The target is a DUF2283 domain-containing protein from Corynebacterium.

Target sequence: MNYRDERKSLRFTFDPEADASYLYLTNEGTAASQTVIDTDHGMVILDHDKHGRILGIEILGATAMLPEEWGLTQQ

Starting antibody Fv, numbered sequentially along each chain: VH: EVQLVESGGGLVQPGGSLRLSCAASGFTFSEDEMSWVRQAPGKGPEWVANISSDSDTIHYVDSVKGRFTISRDNAKNSLYLQMNSLRAEDTAVYYCARLRGPRTARYYWGQGTLVTVSS VL: DIQMTQSPSSLSASVGDRVTVTCRASEFISTLLNWYQQKPGKAPKVLIYATSRRRSGVPSRFSGSGSGTDFTLTISSLQPEDFATYYCQQFYSIPLTFGQGTKLEIK

Predicted complex (target, then binder):
């Protein structure tokens, strides 16, 4: 198998009132379960479908958790 | 600004039908799951139905299966709920809601439309 | 389905009081619980996301705590605008379920 280095575009949203962001890995499917990763700076929530595939990733505390060059500003 | 505006509620007799509409703006409607949530007088909210962005995945609460149909028109940024064989226990304010996306947005609700099922 | 049980169902309090509302989930939900405020004739509005994260513009007198199955909303010094009905809501699993509500009335 060969290594693959590809550029992908993903939908990203940011809610400045909640300081919450969402990275969509797909626009399809319904979340059936979550994996919660709690850190000192925020929280990461993985949404899984009924087969365990990750549908999207929510990041709470987004202004602290994501790189500064993303330019996110809390309201 | 996200806006969800419900319409189509009213007074209907048991066994009757109504069609609810929701006009959405302020987000990419065609990419998000959508829900209907209802609230009976004096009670907590209850999830009713949801629909995926492409309409391929649809779920209902058991009490409405076979009677209610959720649908969407992504070209018109609109969500619908066709309600047939209405019962007194369906009396509630019906809210359009985003189901998936930022978790704060999953509970971003419209103003609601009142459905009253009474003889 | 995950059942959410709030207590008390209602309470009377005076401006300036400290108030505590509890919410219990029938099974583990981590910290994936929201608190809503609803005033008559209006849709519910979220106050607190994920147990303890206040939405922008929510006064600091509102706080939330808990994990697993037991959760608390506290209002440290009631103001006239705080008299409303409060709901908890889990977002750990579908269907997303709400408590029955706690009505907070002026004494």
């Amino acid at each position: 198998m060969n290594y693959r280095d590809e550029r992908k575009s993903l939908r990203f949203t940011f809610d400045p009132e909640a300081d919450a962001s969402y990275l969509y890995l797909t626009n399809e499917g319904t979340a059936a379960s979550q994996t919660v990763i709690d850190t000192d700076h925020g929280m990461v929530i993985l949404d899984h479908d009924k087969h365990g595939r990750i549908l999207g990733i929510e990041i709470l505390g987004a202004t602290a958790m994501l790189p500064e060059e993303w330019g996110l500003t809390q309201q | 600004e996200v806006q969800l505006v419900e319409s189509g509620g009213g007074l209907v007799q048991p066994g009757g039908s109504l069609r609810l509409s929701c006009a959405a703006s302020g987000f990419t409607f065609s990419e998000d799951e959508m829900s209907w949530v209802r609230q009976a007088p004096g009670k907590g909210p209850e999830w009713v139905a949801n629909i995926s962005s492409d309409s391929d995945t649809i779920h209902y609460v058991d009490s409405v299966k076979g009677r209610f149909t959720i649908s969407r028109d992504n070209a018109k940024n609109s969500l619908y709920l066709q309600m047939n064989s209405l019962r007194a226990e369906d009396t509630a304010v019906y809210y359009c809601a985003r189901l998936r996306g930022p978790r704060t947005a999953r509970y971003y609700w419209g103003q609601g439309t009142l459905v009253t099922v009474s003889s | 389905d995950i059942q959410m049980t709030q207590s008390p169902s209602s309470l009377s309090a005076s401006v300036g009081d400290r108030v505590t509302v509890t919410c219990r989930a029938s099974e583990f939900i981590s910290t994936l619980l929201n608190w809503y405020q609803q005033k008559p004739g209006k849709a519910p509005k979220v106050l607190i996301y994920a147990t303890s994260r206040r939405r922008s513009g929510v006064p600091s007198r509102f706080s939330g705590s808990g994990s697993g199955t037991d959760f608390t909303l506290t209002i440290s010094s009631l103001q006239p605008e705080d008299f409303a009905t409060y709901y908890c809501q889990q977002f750990y699993s579908i269907p997303l379920t709400f408590g029955q509500g706690t009505k907070l009335e002026i004494k």

Every structure and binding effect described here is computed rather than measured.

## Candidate 1

Heavy-chain Arg103 forms salt bridges with target Asp47 and Glu58. What does Arg103Ser do?

Result: The candidate is predicted to bind more weakly than the starting design, which remains the reference. Serine hydrogen-bonds to both acids, but this pose probably benefits from charge pairing.

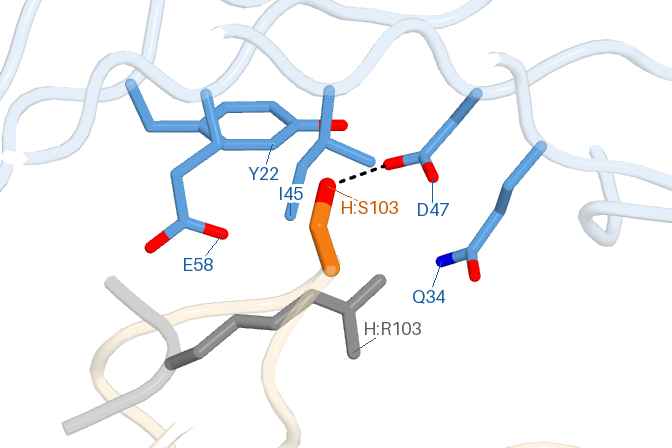
Heavy-chain Arg103Ser (old side chain gray, new orange) near target Asp47 and Glu58 (blue). In every panel, a dashed line is a polar contact in that particular model; the text goes by what most predictions agree on, which may be fewer bonds.

## Candidate 2

Light-chain Ser56 hydrogen-bonds to the backbone of target Glu17 and Gln75. How does Ser56Arg compare?

Result: Predicted binding is essentially unchanged. Arginine adds packing against target Gln74 and Gln75, but the pose shifts, and gains and losses may cancel.

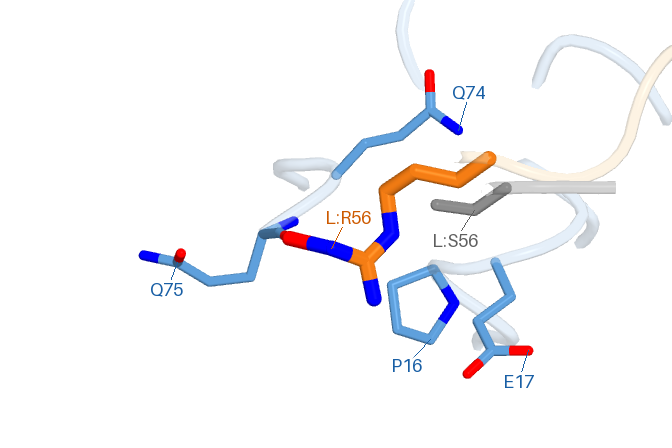
Light-chain Ser56Arg near target Glu17, Gln74 and Gln75.

## Candidate 3

Light-chain Tyr49 and Arg53 rest against target Leu60, with Tyr49 also hydrogen-bonding to target Glu58, while light-chain Phe91 grazes target Gln34 and Ile45. What follows from Tyr49Arg, Arg53Lys and Phe91Met?

Result: This is a poorer predicted binder. Its pose is too uncertain for contacts to explain why.

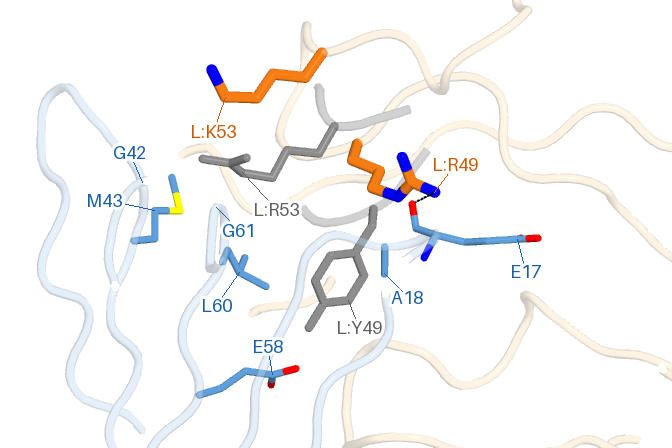
Light-chain Tyr49Arg and Arg53Lys near target Glu58 and Leu60.

## Candidate 4

Light-chain Arg53 meets target Leu60, light-chain Ser56 meets target Glu17, and light-chain Ile94 brushes target Thr30 and Ala31. How do Arg53Gln, Ser56Leu and Ile94Leu fare?

Result: They are predicted to diminish binding. The pose shifts, Gln53 scarcely reaches Leu60, and light-chain Tyr49 stops packing there. Leaving that hydrophobic residue less covered may be the cost.

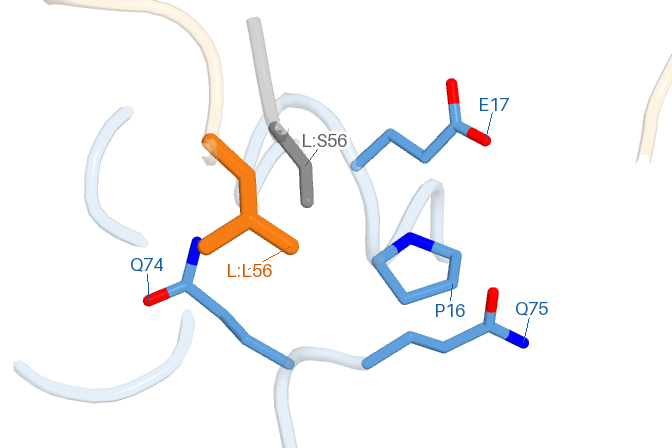
Light-chain Ser56Leu near target Glu17 and Gln75.

## Candidate 5

Heavy-chain Pro102 lies against target Thr13 and Tyr22. What if Pro102Arg is combined with light-chain Arg53Phe and Ser56Arg, at the contacts with target Leu60 and Glu17?

Result: The candidate is predicted to bind more tightly and becomes the reference. In a shifted pose, Arg102 packs against target Tyr22 and Tyr24 and hydrogen-bonds to the backbone of target Thr26 and Leu55. Phe53 covers target Gly42, Met43 and Leu60, while Arg56 pairs with Glu17. Since Ser56Arg alone was neutral, the other substitutions probably matter, though their shares are unknown.

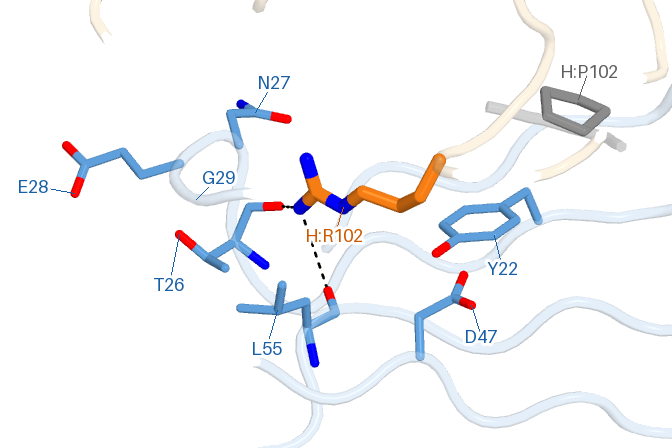
Heavy-chain Pro102Arg near target Tyr22, Thr26 and Leu55.

## Candidate 6

Light-chain Phe53 now covers target Gly42, Met43 and Leu60. What does Phe53His change?

Result: The candidate is inferior by the score. Histidine touches the same residues, so its smaller, more polar ring probably suits this nonpolar patch less well.

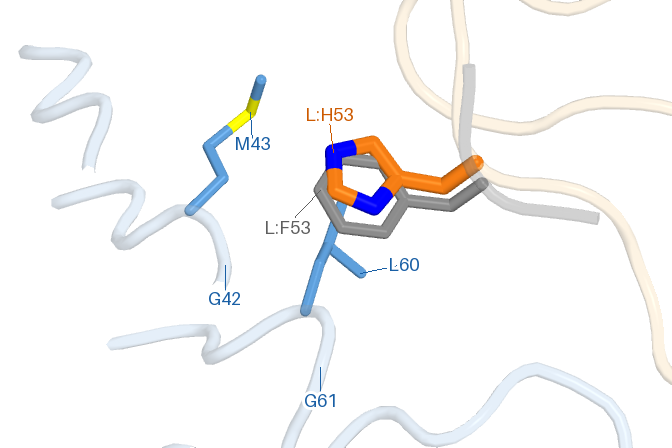
Light-chain Phe53His near target Gly42, Met43 and Leu60.

## Candidate 7

Heavy-chain Arg100 pairs with target Asp15, heavy-chain Arg102 bonds to target backbone, and light-chain Tyr92 skims target Gln34. What comes of Arg100Ser, Arg102Gln and Tyr92Leu?

Result: The design is predicted to bind more weakly. Ser100 hydrogen-bonds to Asp15, but Gln102 keeps only its packing on target Tyr22. The lost backbone bonds are one plausible cause.

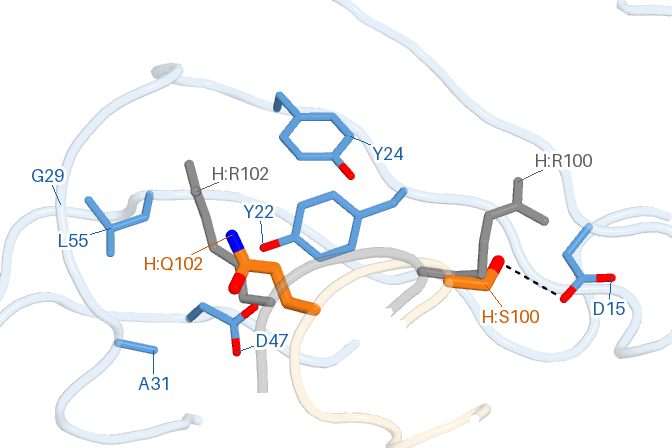
Heavy-chain Arg100Ser and Arg102Gln near target Asp15, Tyr22 and Tyr24.

## Candidate 8

Heavy-chain Ser53 has no consistent target contact in the reference. Does Ser53Val matter?

Result: The two designs are about level by the score. Valine finds no lasting partner either, which likely explains the tolerance.

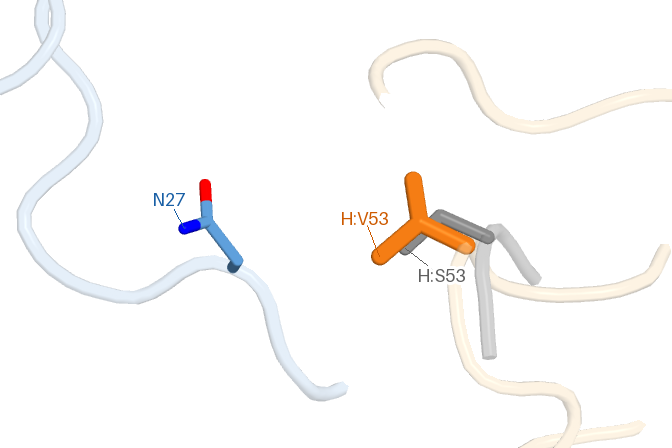
Heavy-chain Ser53Val near target Asn27.

## Candidate 9

Heavy-chain Arg103 now hydrogen-bonds to the backbone of target Ala31 and Ala32. Light-chain Ser30 lightly touches target Val36, as light-chain Phe91 does target Gln34 and Ile45. How do Arg103Gln, Ser30Arg and Phe91Tyr perform?

Result: They give a far poorer predicted binder. Arg30 gains a bond to the Gln34 backbone, but Gln103 loses both backbone bonds. That loss may contribute, although no substitution is isolated.

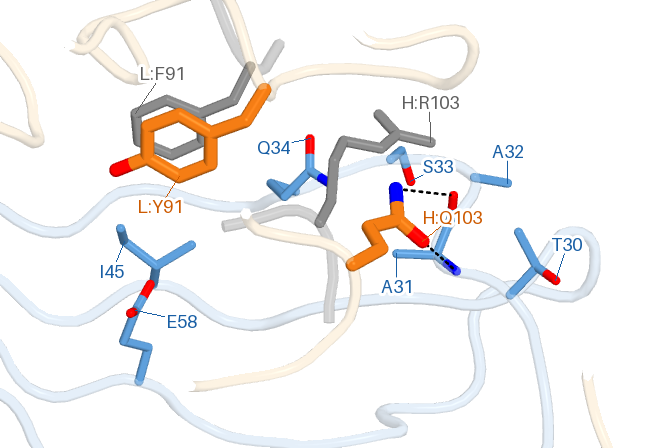
Heavy-chain Arg103Gln and light-chain Phe91Tyr near target Ala31, Ala32 and Gln34.

## Candidate 10

Light-chain Ser30, Tyr49 and Phe53 lie at target Val36, Ala18 and the Met43 patch, respectively. What is the effect of Ser30Leu, Tyr49Glu and Phe53Arg?

Result: The combination is predicted to diminish binding. Leu30 packs against Val36, but Glu49 hardly reaches Ala18 and Arg53 retains only target Leu60. Charged side chains probably fit these nonpolar surfaces less well than aromatic rings.

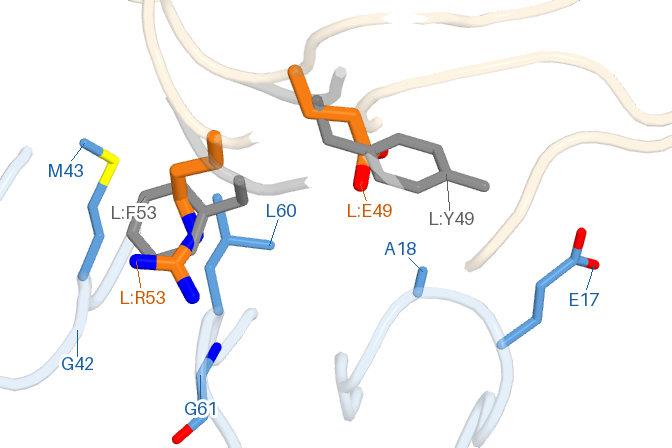
Light-chain Tyr49Glu and Phe53Arg near target Ala18, Met43 and Leu60.

## Candidate 11

Light-chain Leu32 nestles among target Gln34, Val36 and Ile45, a surface that light-chain Ser30 and Phe91 only graze. What happens with Ser30Gln, Leu32Tyr and Phe91Tyr?

Result: The candidate is far inferior by the score. No reliable pose emerges, so crowding by the tyrosines is only a guess.

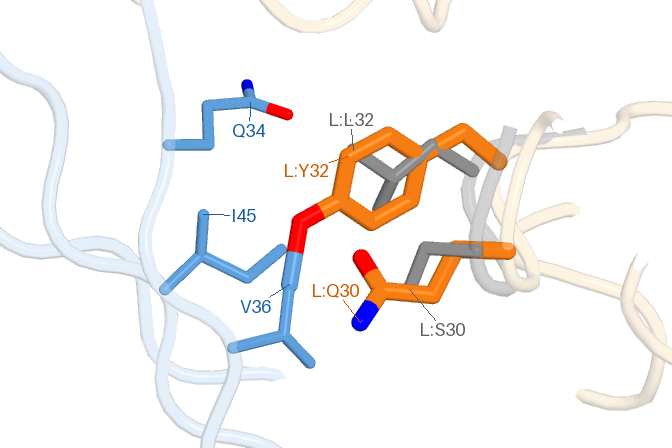
Light-chain Ser30Gln and Leu32Tyr near target Gln34, Val36 and Ile45.

## Candidate 12

Heavy-chain Arg100 pairs with target Asp15, heavy-chain Arg103 bonds to target Ala31 and Ala32, and light-chain Tyr92 brushes target Gln34. Where do Arg100Leu, Arg103Ser and Tyr92Asn lead?

Result: This is a better predicted binder and the new reference. Ser103 hydrogen-bonds to target Gln34 and Asp47, while Leu100 and Asn92 make only slight contact. Unlike in the first candidate, Arg103 has no salt bridges left to lose, which may make serine acceptable. The accompanying substitutions could also be responsible.

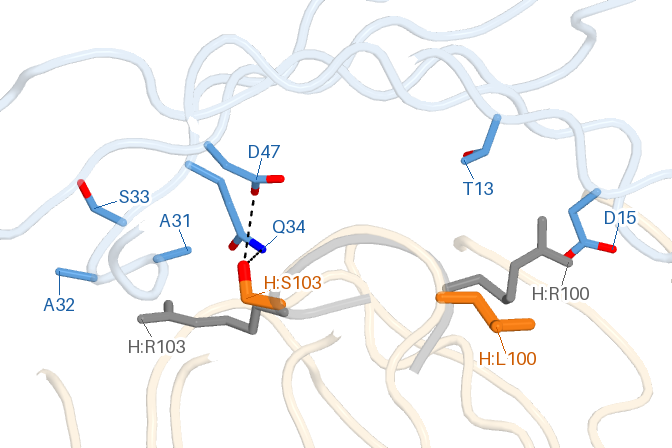
Heavy-chain Arg100Leu and Arg103Ser near target Asp15, Gln34 and Asp47.

## Candidate 13

Heavy-chain Asp54 sits near the like-charged target Glu28, and light-chain Arg54 and Ile94 skim target Glu17 and Ala31, respectively. What does heavy-chain Asp54Asn do alongside light-chain Arg54Lys and Ile94Asp?

Result: The design is predicted to bind much more weakly. The new residues make little or no contact, and heavy-chain Ser103 loses its bond to target Asp47. These changes do not readily explain so large a drop.

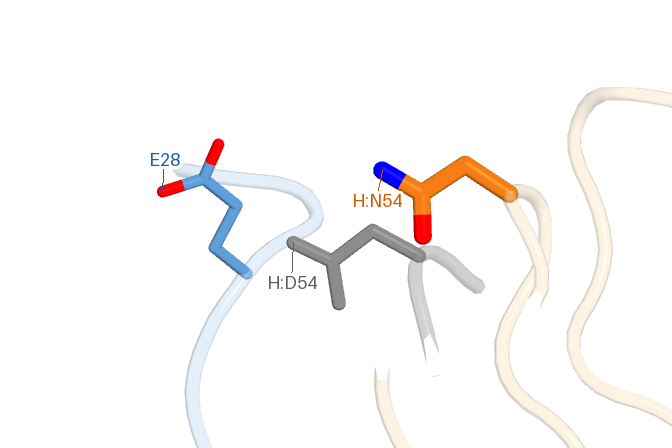
Heavy-chain Asp54Asn near target Glu28.

## Candidate 14

Heavy-chain Thr104 packs against target Glu58 and hydrogen-bonds to it. How does Thr104Lys fare?

Result: It is predicted to boost binding and joins the reference. Lysine itself only grazes target Thr30 and Ala31, so the benefit may be indirect. Heavy-chain Glu33 gains a hydrogen bond to Thr30, and heavy-chain Ser103 and Arg106 gain packing against target Ile45 and Ala18, respectively.

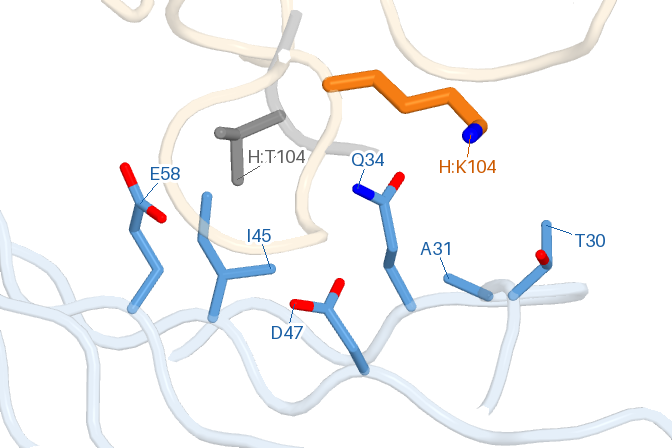
Heavy-chain Thr104Lys near target Thr30, Ala31 and Glu58.

## Candidate 15

Light-chain Thr31 leans on target Met43. What does Thr31Asp do?

Result: Predicted binding stays about the same, and threonine is retained. Aspartate preserves the Met43 contact, and its closeness to the like-charged target Asp38 apparently costs little.

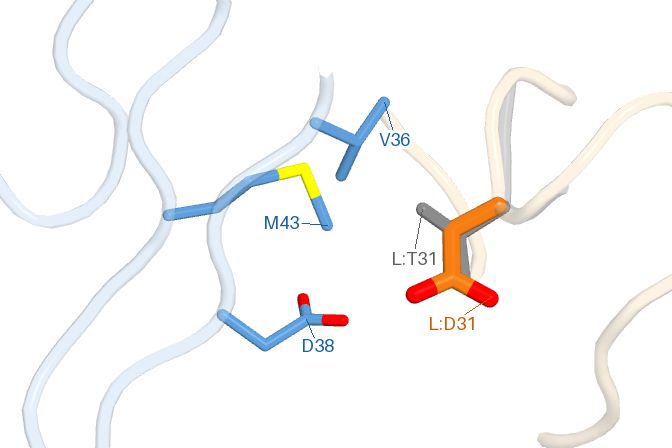
Light-chain Thr31Asp near target Asp38 and Met43.

## Candidate 16

Heavy-chain Glu33 bonds to target Thr30, heavy-chain Arg106 forms salt bridges with target Asp15 and Glu58, and light-chain Tyr49 contacts target Ala18. What follows from Glu33His, Arg106Lys and Tyr49Phe?

Result: The candidate is a much poorer predicted binder. His33 bonds to target Glu28 and Thr30, and Phe49 keeps Ala18, but Lys106 pairs only with Glu58. Its single amino group may be unable to span two acids as arginine's broad guanidinium does.

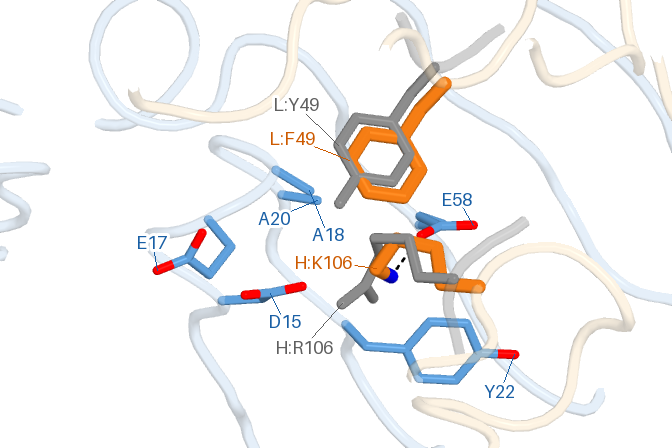
Heavy-chain Arg106Lys and light-chain Tyr49Phe near target Asp15, Ala18 and Glu58.

## Candidate 17

The backbone of heavy-chain Gly101 hydrogen-bonds to target Tyr24. What happens when Gly101Val adds a side chain?

Result: The substitution is predicted to diminish binding sharply. Valine packs against target Tyr22, but heavy-chain contacts with target Glu28 and Thr30 disappear. The loop probably needs glycine's small size or backbone freedom.

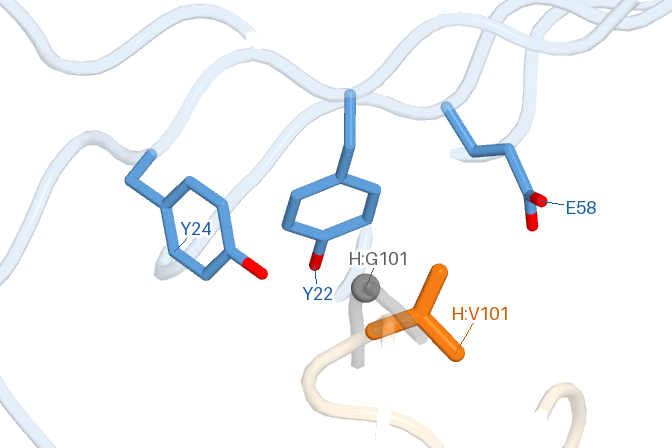
Heavy-chain Gly101Val near target Tyr22 and Tyr24.

## Candidate 18

Heavy-chain Arg102 lies against target Tyr22 and Tyr24 and bonds to the backbone of target Thr26, Asn27, Gly29 and Leu55. How does Arg102Tyr compare?

Result: It is inferior by the score. Tyrosine packs more widely and makes backbone bonds of its own, but neighboring heavy-chain Ser103 loses packing on target Ile45 and a hydrogen bond to target Asp47. The rigid ring may disturb the surrounding fit.

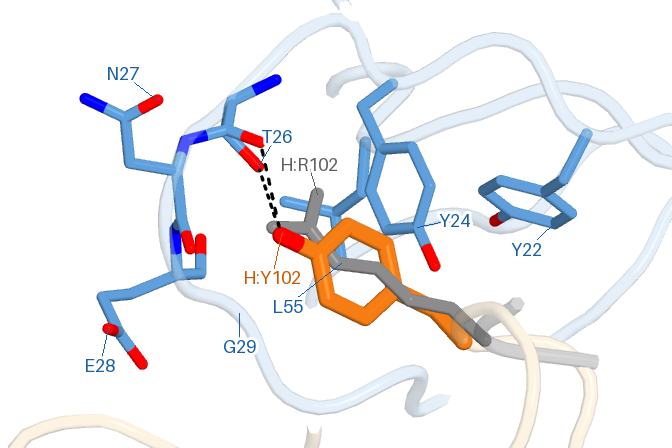
Heavy-chain Arg102Tyr near target Tyr22, Tyr24 and Thr26.

## What the predictions favor

Candidate 14 is the best overall, a far better predicted binder than the start. It carries heavy-chain Arg100Leu, Pro102Arg, Arg103Ser and Thr104Lys, with light-chain Arg53Phe, Ser56Arg and Tyr92Asn.

Final sequence: VH: EVQLVESGGGLVQPGGSLRLSCAASGFTFSEDEMSWVRQAPGKGPEWVANISSDSDTIHYVDSVKGRFTISRDNAKNSLYLQMNSLRAEDTAVYYCARLLGRSKARYYWGQGTLVTVSS VL: DIQMTQSPSSLSASVGDRVTVTCRASEFISTLLNWYQQKPGKAPKVLIYATSFRRRGVPSRFSGSGSGTDFTLTISSLQPEDFATYYCQQFNSIPLTFGQGTKLEIK

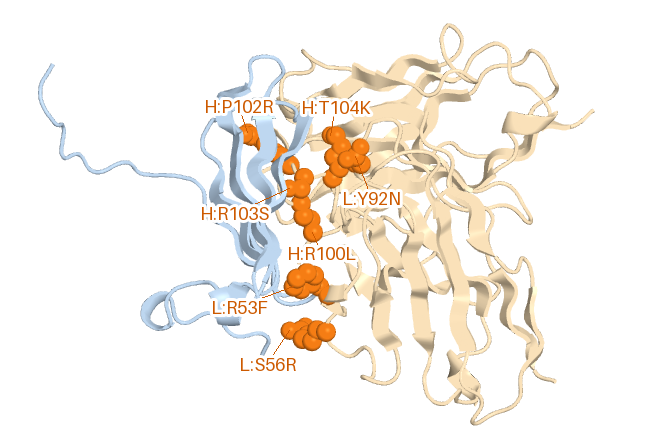
The final complex, with the target pale blue, the binder pale orange and substituted side chains as orange spheres.

In the heavy-chain CDR3 loop, the predictions favor glycine at 101 and arginine at 102, whose long side chain packs against target tyrosines while donating hydrogen bonds to target backbone. Lysine is preferred to threonine at 104, and arginine at 106 appears suited to bridging target Asp15 and Glu58. Serine at 103 is supported only in the later combination.

On the light chain, they favor a nonpolar aromatic ring at 53, over target Gly42, Met43 and Leu60. Light-chain Leu32 and Tyr49 supply further packing, and light-chain Arg55 and Arg56 pair with target Glu17.

The predictions argue against a more polar residue at light-chain 53, added bulk at heavy-chain 101, and replacing heavy-chain Arg102. Extra contacts at one position are a poor guide when they come with losses elsewhere in the interface.